# Mutating a minibinder against a Rhodovulum putative addiction module antidote

The starting design is a 90-residue minibinder that lays a three-stranded sheet and a helix against its target, a putative addiction module antidote from Rhodovulum. All complexes here are models, and every binding outcome is a prediction drawn from them.

Target sequence: MPQIRKVGNSLGVTMSREALAKANLGEGDEVILTPVQDGILVSAASSAQARMLAAAMADMDARPDTYRKLAE

Starting design: MPKLLFYFKIKGVESEESVERVKQLFKEKGYPANFRYDPGPKTLLAFIAREITESEAEELKEDLKELLKEENPEVTFKTYEELFEFVPKN

In silico complex, binder last:
Amino acid sequence: MPQIRKVGNSLGVTMSREALAKANLGEGDEVILTPVQDGILVSAASSAQARMLAAAMADMDARPDTYRKLAE
Amino acid sequence: MPKLLFYFKIKGVESEESVERVKQLFKEKGYPANFRYDPGPKTLLAFIAREITESEAEELKEDLKELLKEENPEVTFKTYEELFEFVPKN
Repeated sequence: MPQIRKVGNSLGVTMSREALAKANLGEGDEVILTPVQDGILVSAASSAQARMLAAAMADMDARPDTYRKLAE
Repeated sequence: MPKLLFYFKIKGVESEESVERVKQLFKEKGYPANFRYDPGPKTLLAFIAREITESEAEELKEDLKELLKEENPEVTFKTYEELFEFVPKN
């Protein structure tokens, strides 16, 4: 059972090659990590939906006034 | 039936307790999501991190209205593409 562990000044978790292959991911592939309730999604960097979500999160952090108007 | 990314705008969310009830509903439905609550306009934004159909989004909208019915909420949803049209890229 994998556990989150120290990796230098950061934290990491191992993922089996078999599990990653089922998601069409492999060693050296670039990924996007998306915080969600109950965990973190690991997606291929080529995933259009993952890129759109990451862009939305970054925009909200960079332009809070614009996204405050979205809430109105 | 196409699957798209949707975000939800839930107006009339009166308390943090109601925010937590919404988060629990998304969890029970199996919708990974990111949430932003603004207590000024009493609005909870929910960004679904999984593609769903519009029919699934309509069902979730009705579930949210029922969940929060005593607060008389306004619940709408739009695609992420519509979100980016609202926020200019320039």

The binder's second strand hydrogen-bonds to the target's backbone at P35 and Q37. Its sheet and third helix cover the target's helical stretch from Q49 to A71, while its first strand reaches the terminal E72. Each trial mutates the working design, the best binder so far.

## Trial 1: E51->D

Binder E51, in a loop, rests against target Q49. Shortening it leaves the score about level, so the starting design stays. Aspartate only grazes Q49, which suggests that this contact contributes little.

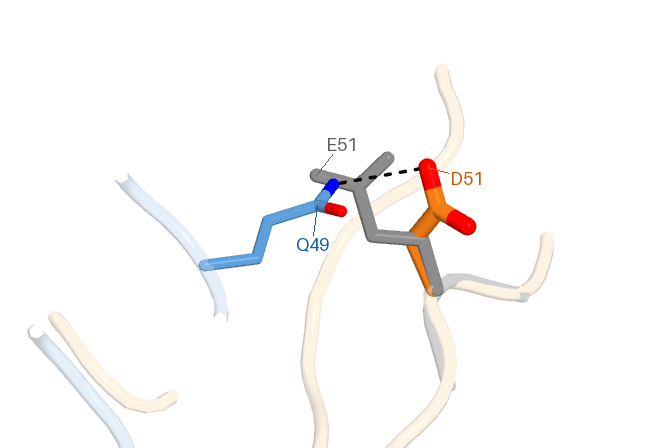
E51->D beside target Q49, with the old side chain gray, the new one orange and target residues blue. Each close-up shows one of several predicted models, with close polar atoms joined by dashes; the text goes by what most predictions agree on, which may be fewer bonds.

## Trial 2: Y7->P

Binder Y7, on the first strand, lies against target L70. The proline variant scores about the same and is not kept. Proline makes no steady target contact, and small gains and losses appear elsewhere. The tyrosine seems dispensable, perhaps because other binder residues also cover L70.

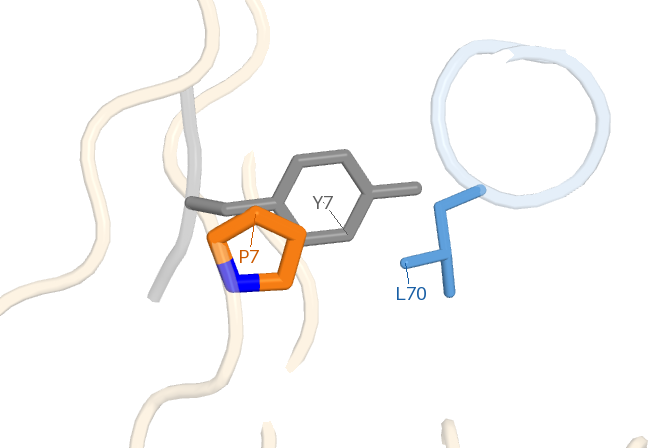
Y7->P with target L70.

## Trial 3: V87->I

Binder V87, on the third helix, touches target T66 and Y67. The score is essentially unchanged, and valine stays. Isoleucine meets the same residues, so its extra carbon apparently fits without adding anything useful.

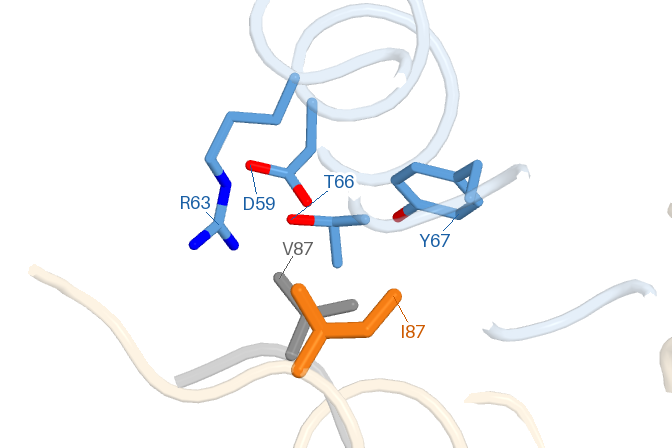
V87->I with target D59, R63, T66 and Y67.

## Trial 4: A49->D

Binder A49 sits in a loop, just brushing target V36, L41 and L53. The variant is inferior by the score and is dropped. It has no reliable pose, plausibly because aspartate brings bulk and an unpaired charge to a hydrophobic patch.

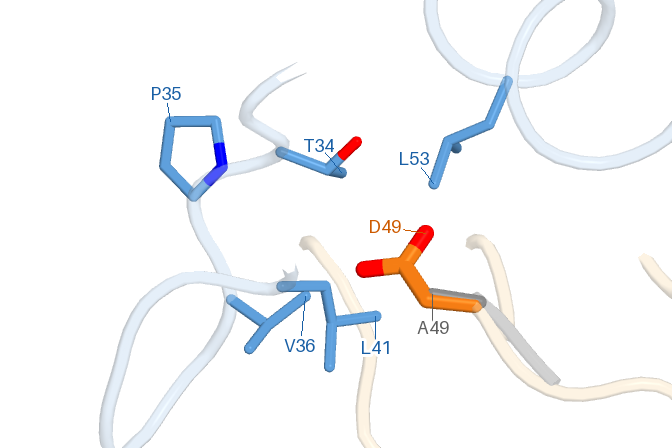
A49->D, laid onto the earlier design's pose, with target T34, P35, V36, L41 and L53.

## Trial 5: F47->V

Binder F47, on the third strand, presses on target M57 and M60. By the score, valine is inferior, so phenylalanine remains. The model no longer places the binder with confidence. Valine is hydrophobic but probably too short to reach the methionines.

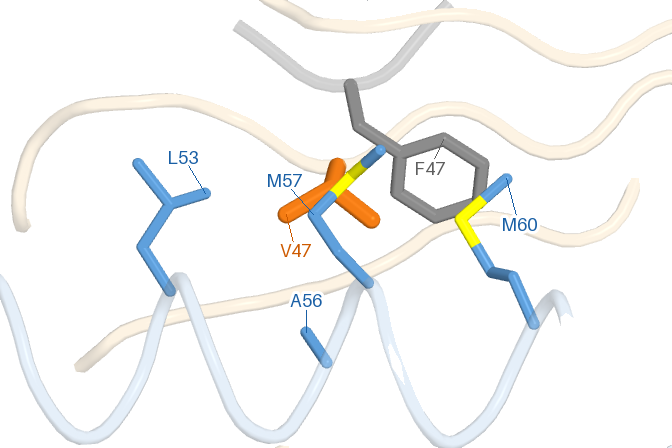
F47->V with target L53, A56, M57 and M60.

## Trial 6: T43->W

Binder T43, also on the third strand, touches target A71 and hydrogen-bonds to its backbone. Tryptophan proves inferior by the score and is discarded. No dependable pose emerges. The large ring removes the hydroxyl and likely cannot fit so close to the target's backbone.

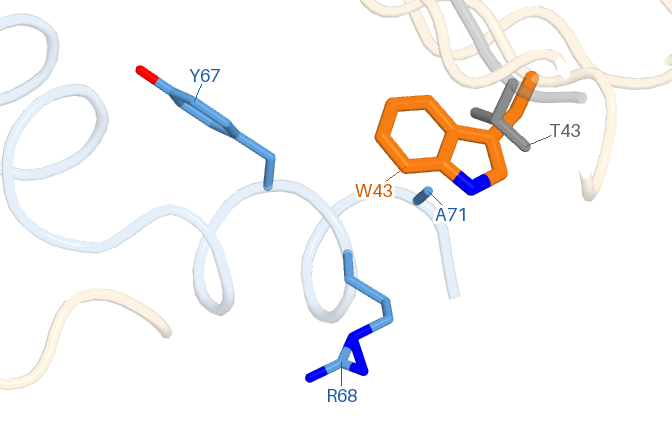
T43->W with target Y67, R68 and A71.

## Trial 7: L5->H and R36->N

Binder L5, in a loop, contacts target Q49, while R36 on the second strand forms a salt bridge with target D61. The pair is inferior by the score and is not adopted. The binding pose becomes uncertain. Losing the positive charge or making the leucine site more polar could each be responsible.

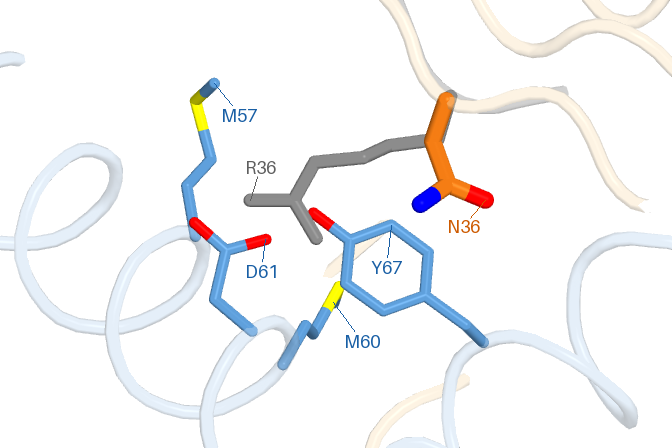
R36->N with target M57, M60, D61 and Y67.

## Trial 8: D38->E and Y80->F

Binder D38, on the second strand, forms a salt bridge with target R68. Binder Y80, on the third helix, lies on target M52 and L53. This variant is superior by the score and becomes the working design.

The new E38 keeps the salt bridge and also packs against R68 and A71, while F80 adds target A56 to its contacts. Binder L5, P41 and L45 gain contacts too. A longer acid may reach more comfortably, and a ring without a hydroxyl may suit the nonpolar helix face, but neither mutation can be credited alone.

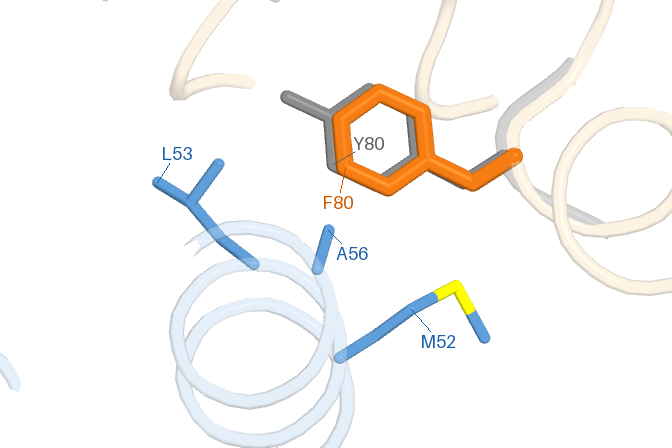
Y80->F with target M52, L53 and A56.

## Trial 9: F35->R and F86->H

Binder F35, on the second strand, touches target Q37, and F86 on the third helix covers target T66, K69 and L70. The score rates this pair inferior, and both phenylalanines stay.

R35 reaches target M57 and M60 and forms a salt bridge with D61, but H86 has no steady contact. Binder R36, E38 and P41 also lose some packing. The new charge pair apparently cannot repay these losses, though the two mutations' effects are not separable.

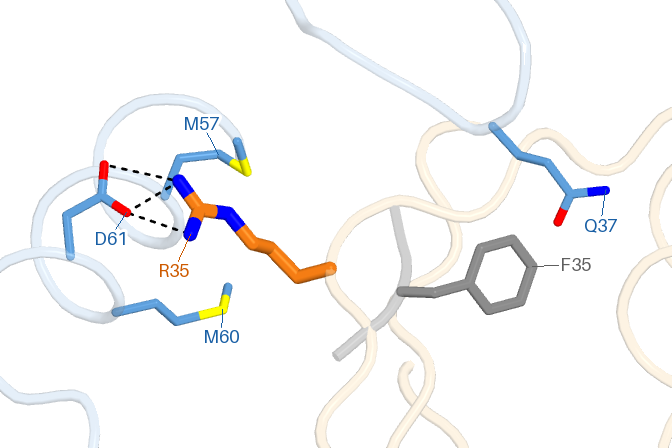
F35->R with target Q37, M57, M60 and D61.

## Trial 10: F47->D and F80->V

In the working design, binder F47 meets target M60 and Y67, and F80 meets target M52, L53 and A56. Replacing both is far inferior by the score, so neither change is kept. No convincing pose remains. Two rings leave the hydrophobic face and a charge enters it, which probably undermines the central packing.

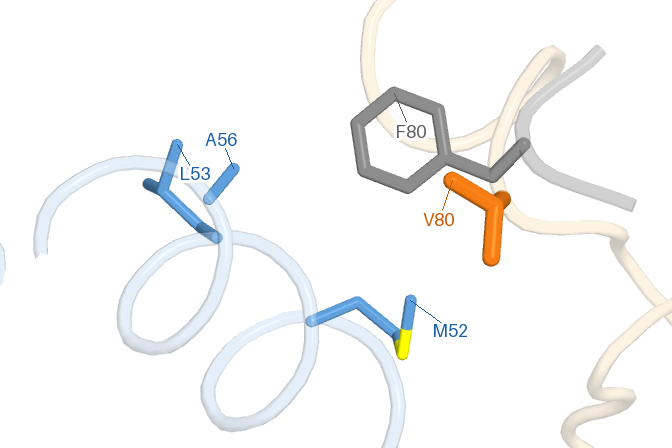
F80->V with target M52, L53 and A56.

## Trial 11: T43->N

Binder T43 still packs against target A71 and bonds to its backbone. Asparagine is far inferior by the score and is rejected. The model cannot settle on a pose. Since tryptophan also fares poorly, the site likely needs threonine's particular shape: a short-reach hydroxyl and a methyl on a branched, strand-favoring side chain.

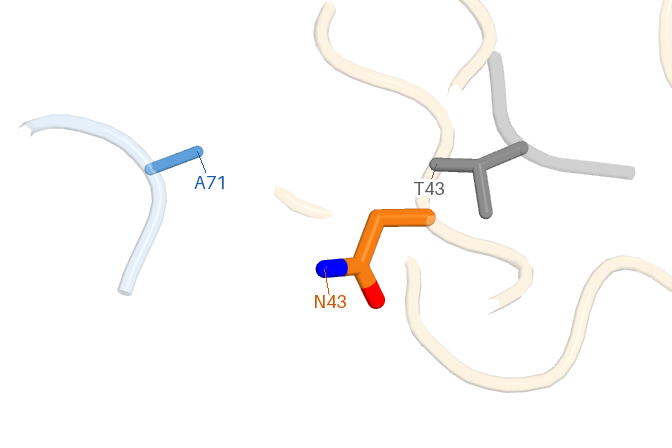
T43->N with target A71.

## Trial 12: F47->E and A49->L

Binder F47 lies against target M60 and Y67, and A49 now makes a backbone hydrogen bond to target Q49. By the score the combination is far inferior, and it is set aside. Again there is no trustworthy pose. An acid in place of the ring is a likely cause, though leucine may contribute.

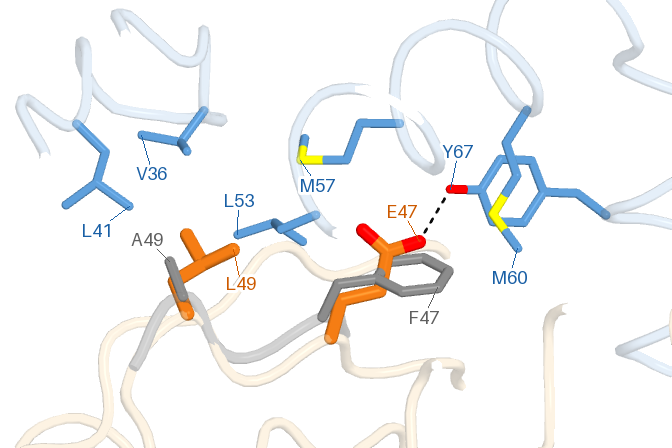
A49->L and F47->E with target V36, L41, L53, M57, M60 and Y67.

## Trial 13: P88->A

Binder P88, on the third helix, makes only glancing contact with target R63. Alanine is superior by the score and joins the working design.

A88 itself has no steady target contact, but binder L5, K27 and F47 gain packing against target L53, Q37 and M57, respectively. The benefit is presumably indirect. Alanine restores the backbone NH that proline lacks, which may steady the helix end.

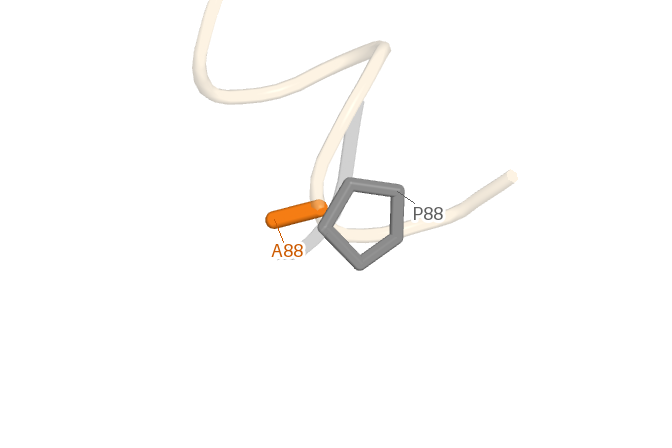
P88->A, with no target residue close enough to be drawn.

## Trial 14: F35->P and E51->D

Binder F35 rests on target Q37, and E51 on target Q49. The result is inferior by the score, leaving the working design as it is.

D51 still contacts Q49, but P35 hardly reaches Q37, and binder R36 and L83 lose their packing on target Y67 and L70. E51->D alone is neutral in the starting design, so suspicion falls on proline, which can distort a strand.

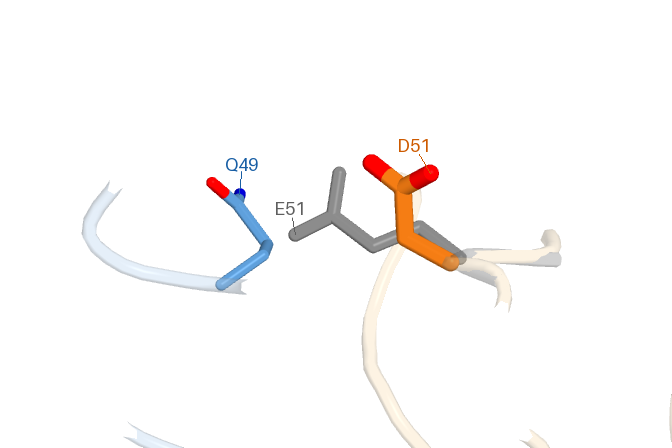
E51->D with target Q49.

## Trial 15: A49->L

Binder A49 now packs against target L53. Leucine on its own is inferior by the score, and alanine is retained.

L49 touches both target V36 and L53, and binder E51 gains a hydrogen bond to target Q49. However, binder K23 and K27 lose interactions with target Q37, and L5 leaves target M52. The larger side chain may pry neighboring surfaces apart. Together with the aspartate result, this suggests keeping position 49 small.

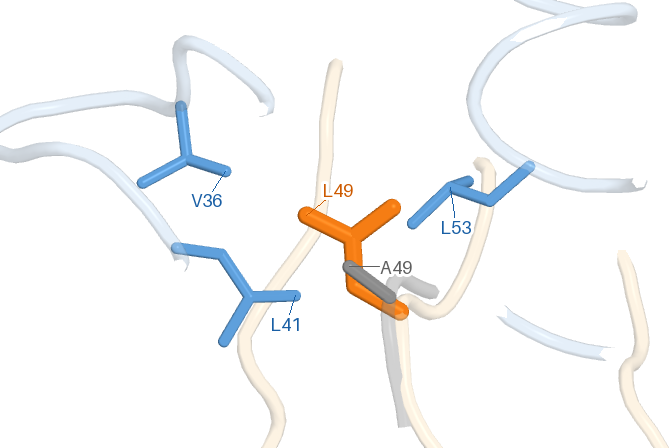
A49->L with target V36, L41 and L53.

## Trial 16: F35->I

Binder F35 contacts target Q37 from the second strand. Isoleucine scores on a par with it and is not carried forward. I35 keeps that contact, although binder R36 and E38 lose packing on target Y67 and R68. A strand-favoring hydrophobic residue seems to be enough here.

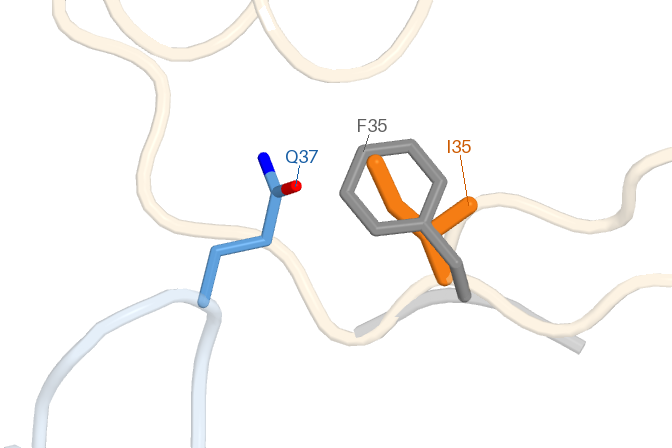
F35->I with target Q37.

## Trial 17: E38->R and L45->V

Binder E38 lies against target R68 and A71, and L45 on the third strand also touches A71. This pair comes out inferior by the score and is dropped.

Both replacements keep those contacts, and binder R36 regains a salt bridge with target D61, but binder L5, K27 and P41 lose packing. Repulsion from target R68 or valine's shorter reach could explain the decline.

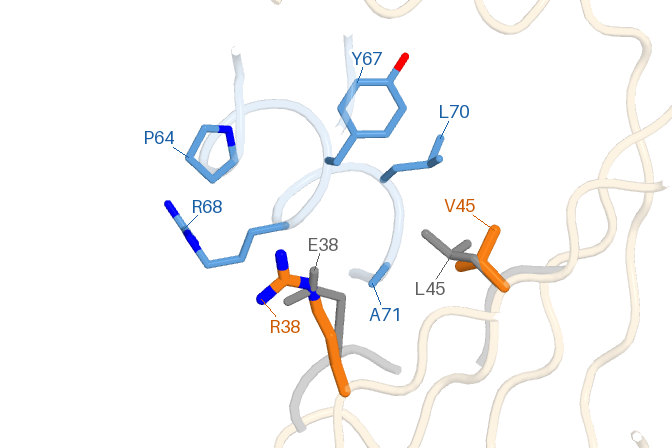
E38->R and L45->V with target P64, Y67, R68, L70 and A71.

## Trial 18: A33->V

Binder A33, on the second strand, shares a backbone-to-backbone hydrogen bond with target Q37. The valine variant is superior by the score and becomes the working design.

V33 keeps the bond, and binder E51 gains a backbone hydrogen bond to target Q49. Meanwhile, binder K11 loses its bond to target E72, and K27 loses packing on target Q37 and D38. These contacts do not explain the gain. Valine's preference for strands may help hold the binding edge in shape.

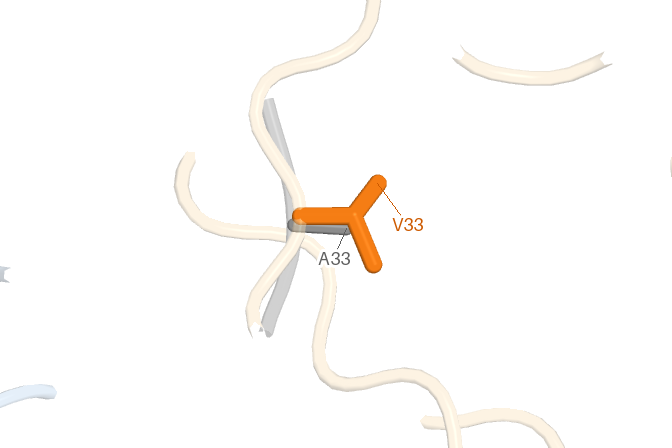
A33->V, with no target residue close enough to be drawn.

## The final design

The best design carries A33->V, D38->E, Y80->F and P88->A. It is far superior to the start by the score, and its interface is predicted with confidence.

Final design: MPKLLFYFKIKGVESEESVERVKQLFKEKGYPVNFRYEPGPKTLLAFIAREITESEAEELKEDLKELLKEENPEVTFKTFEELFEFVAKN

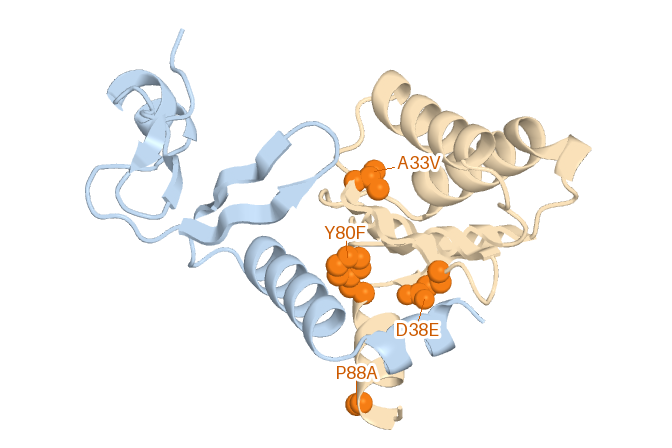
The final complex, with the target pale blue, the binder pale orange and side chains that differ from the start as orange spheres.

## What this target wants

The predictions favor broad hydrophobic cover of the target's helices from M52 to L70. Binder F47 appears central and seems to need a large nonpolar side chain. F80, F84 and F86 extend the cover, supported by L5, L45, L83 and V87, though several of these are never varied alone.

Polar anchors flank this surface. The models favor threonine at binder position 43 for the backbone of target A71, and an intact second strand along target P35 and Q37, with valine at binder position 33 and phenylalanine or isoleucine at 35. Trials with paired mutations also lean toward arginine at binder position 36 and glutamate at 38, facing target R68. Alanine is favored at binder positions 49 and 88, while 7, 51 and 87 tolerate the substitutions tried.

The predictions argue against shrinking or charging binder F47, replacing T43, enlarging A49 or putting proline in the second strand. A new contact at a mutated site is not expected to help if it costs packing elsewhere.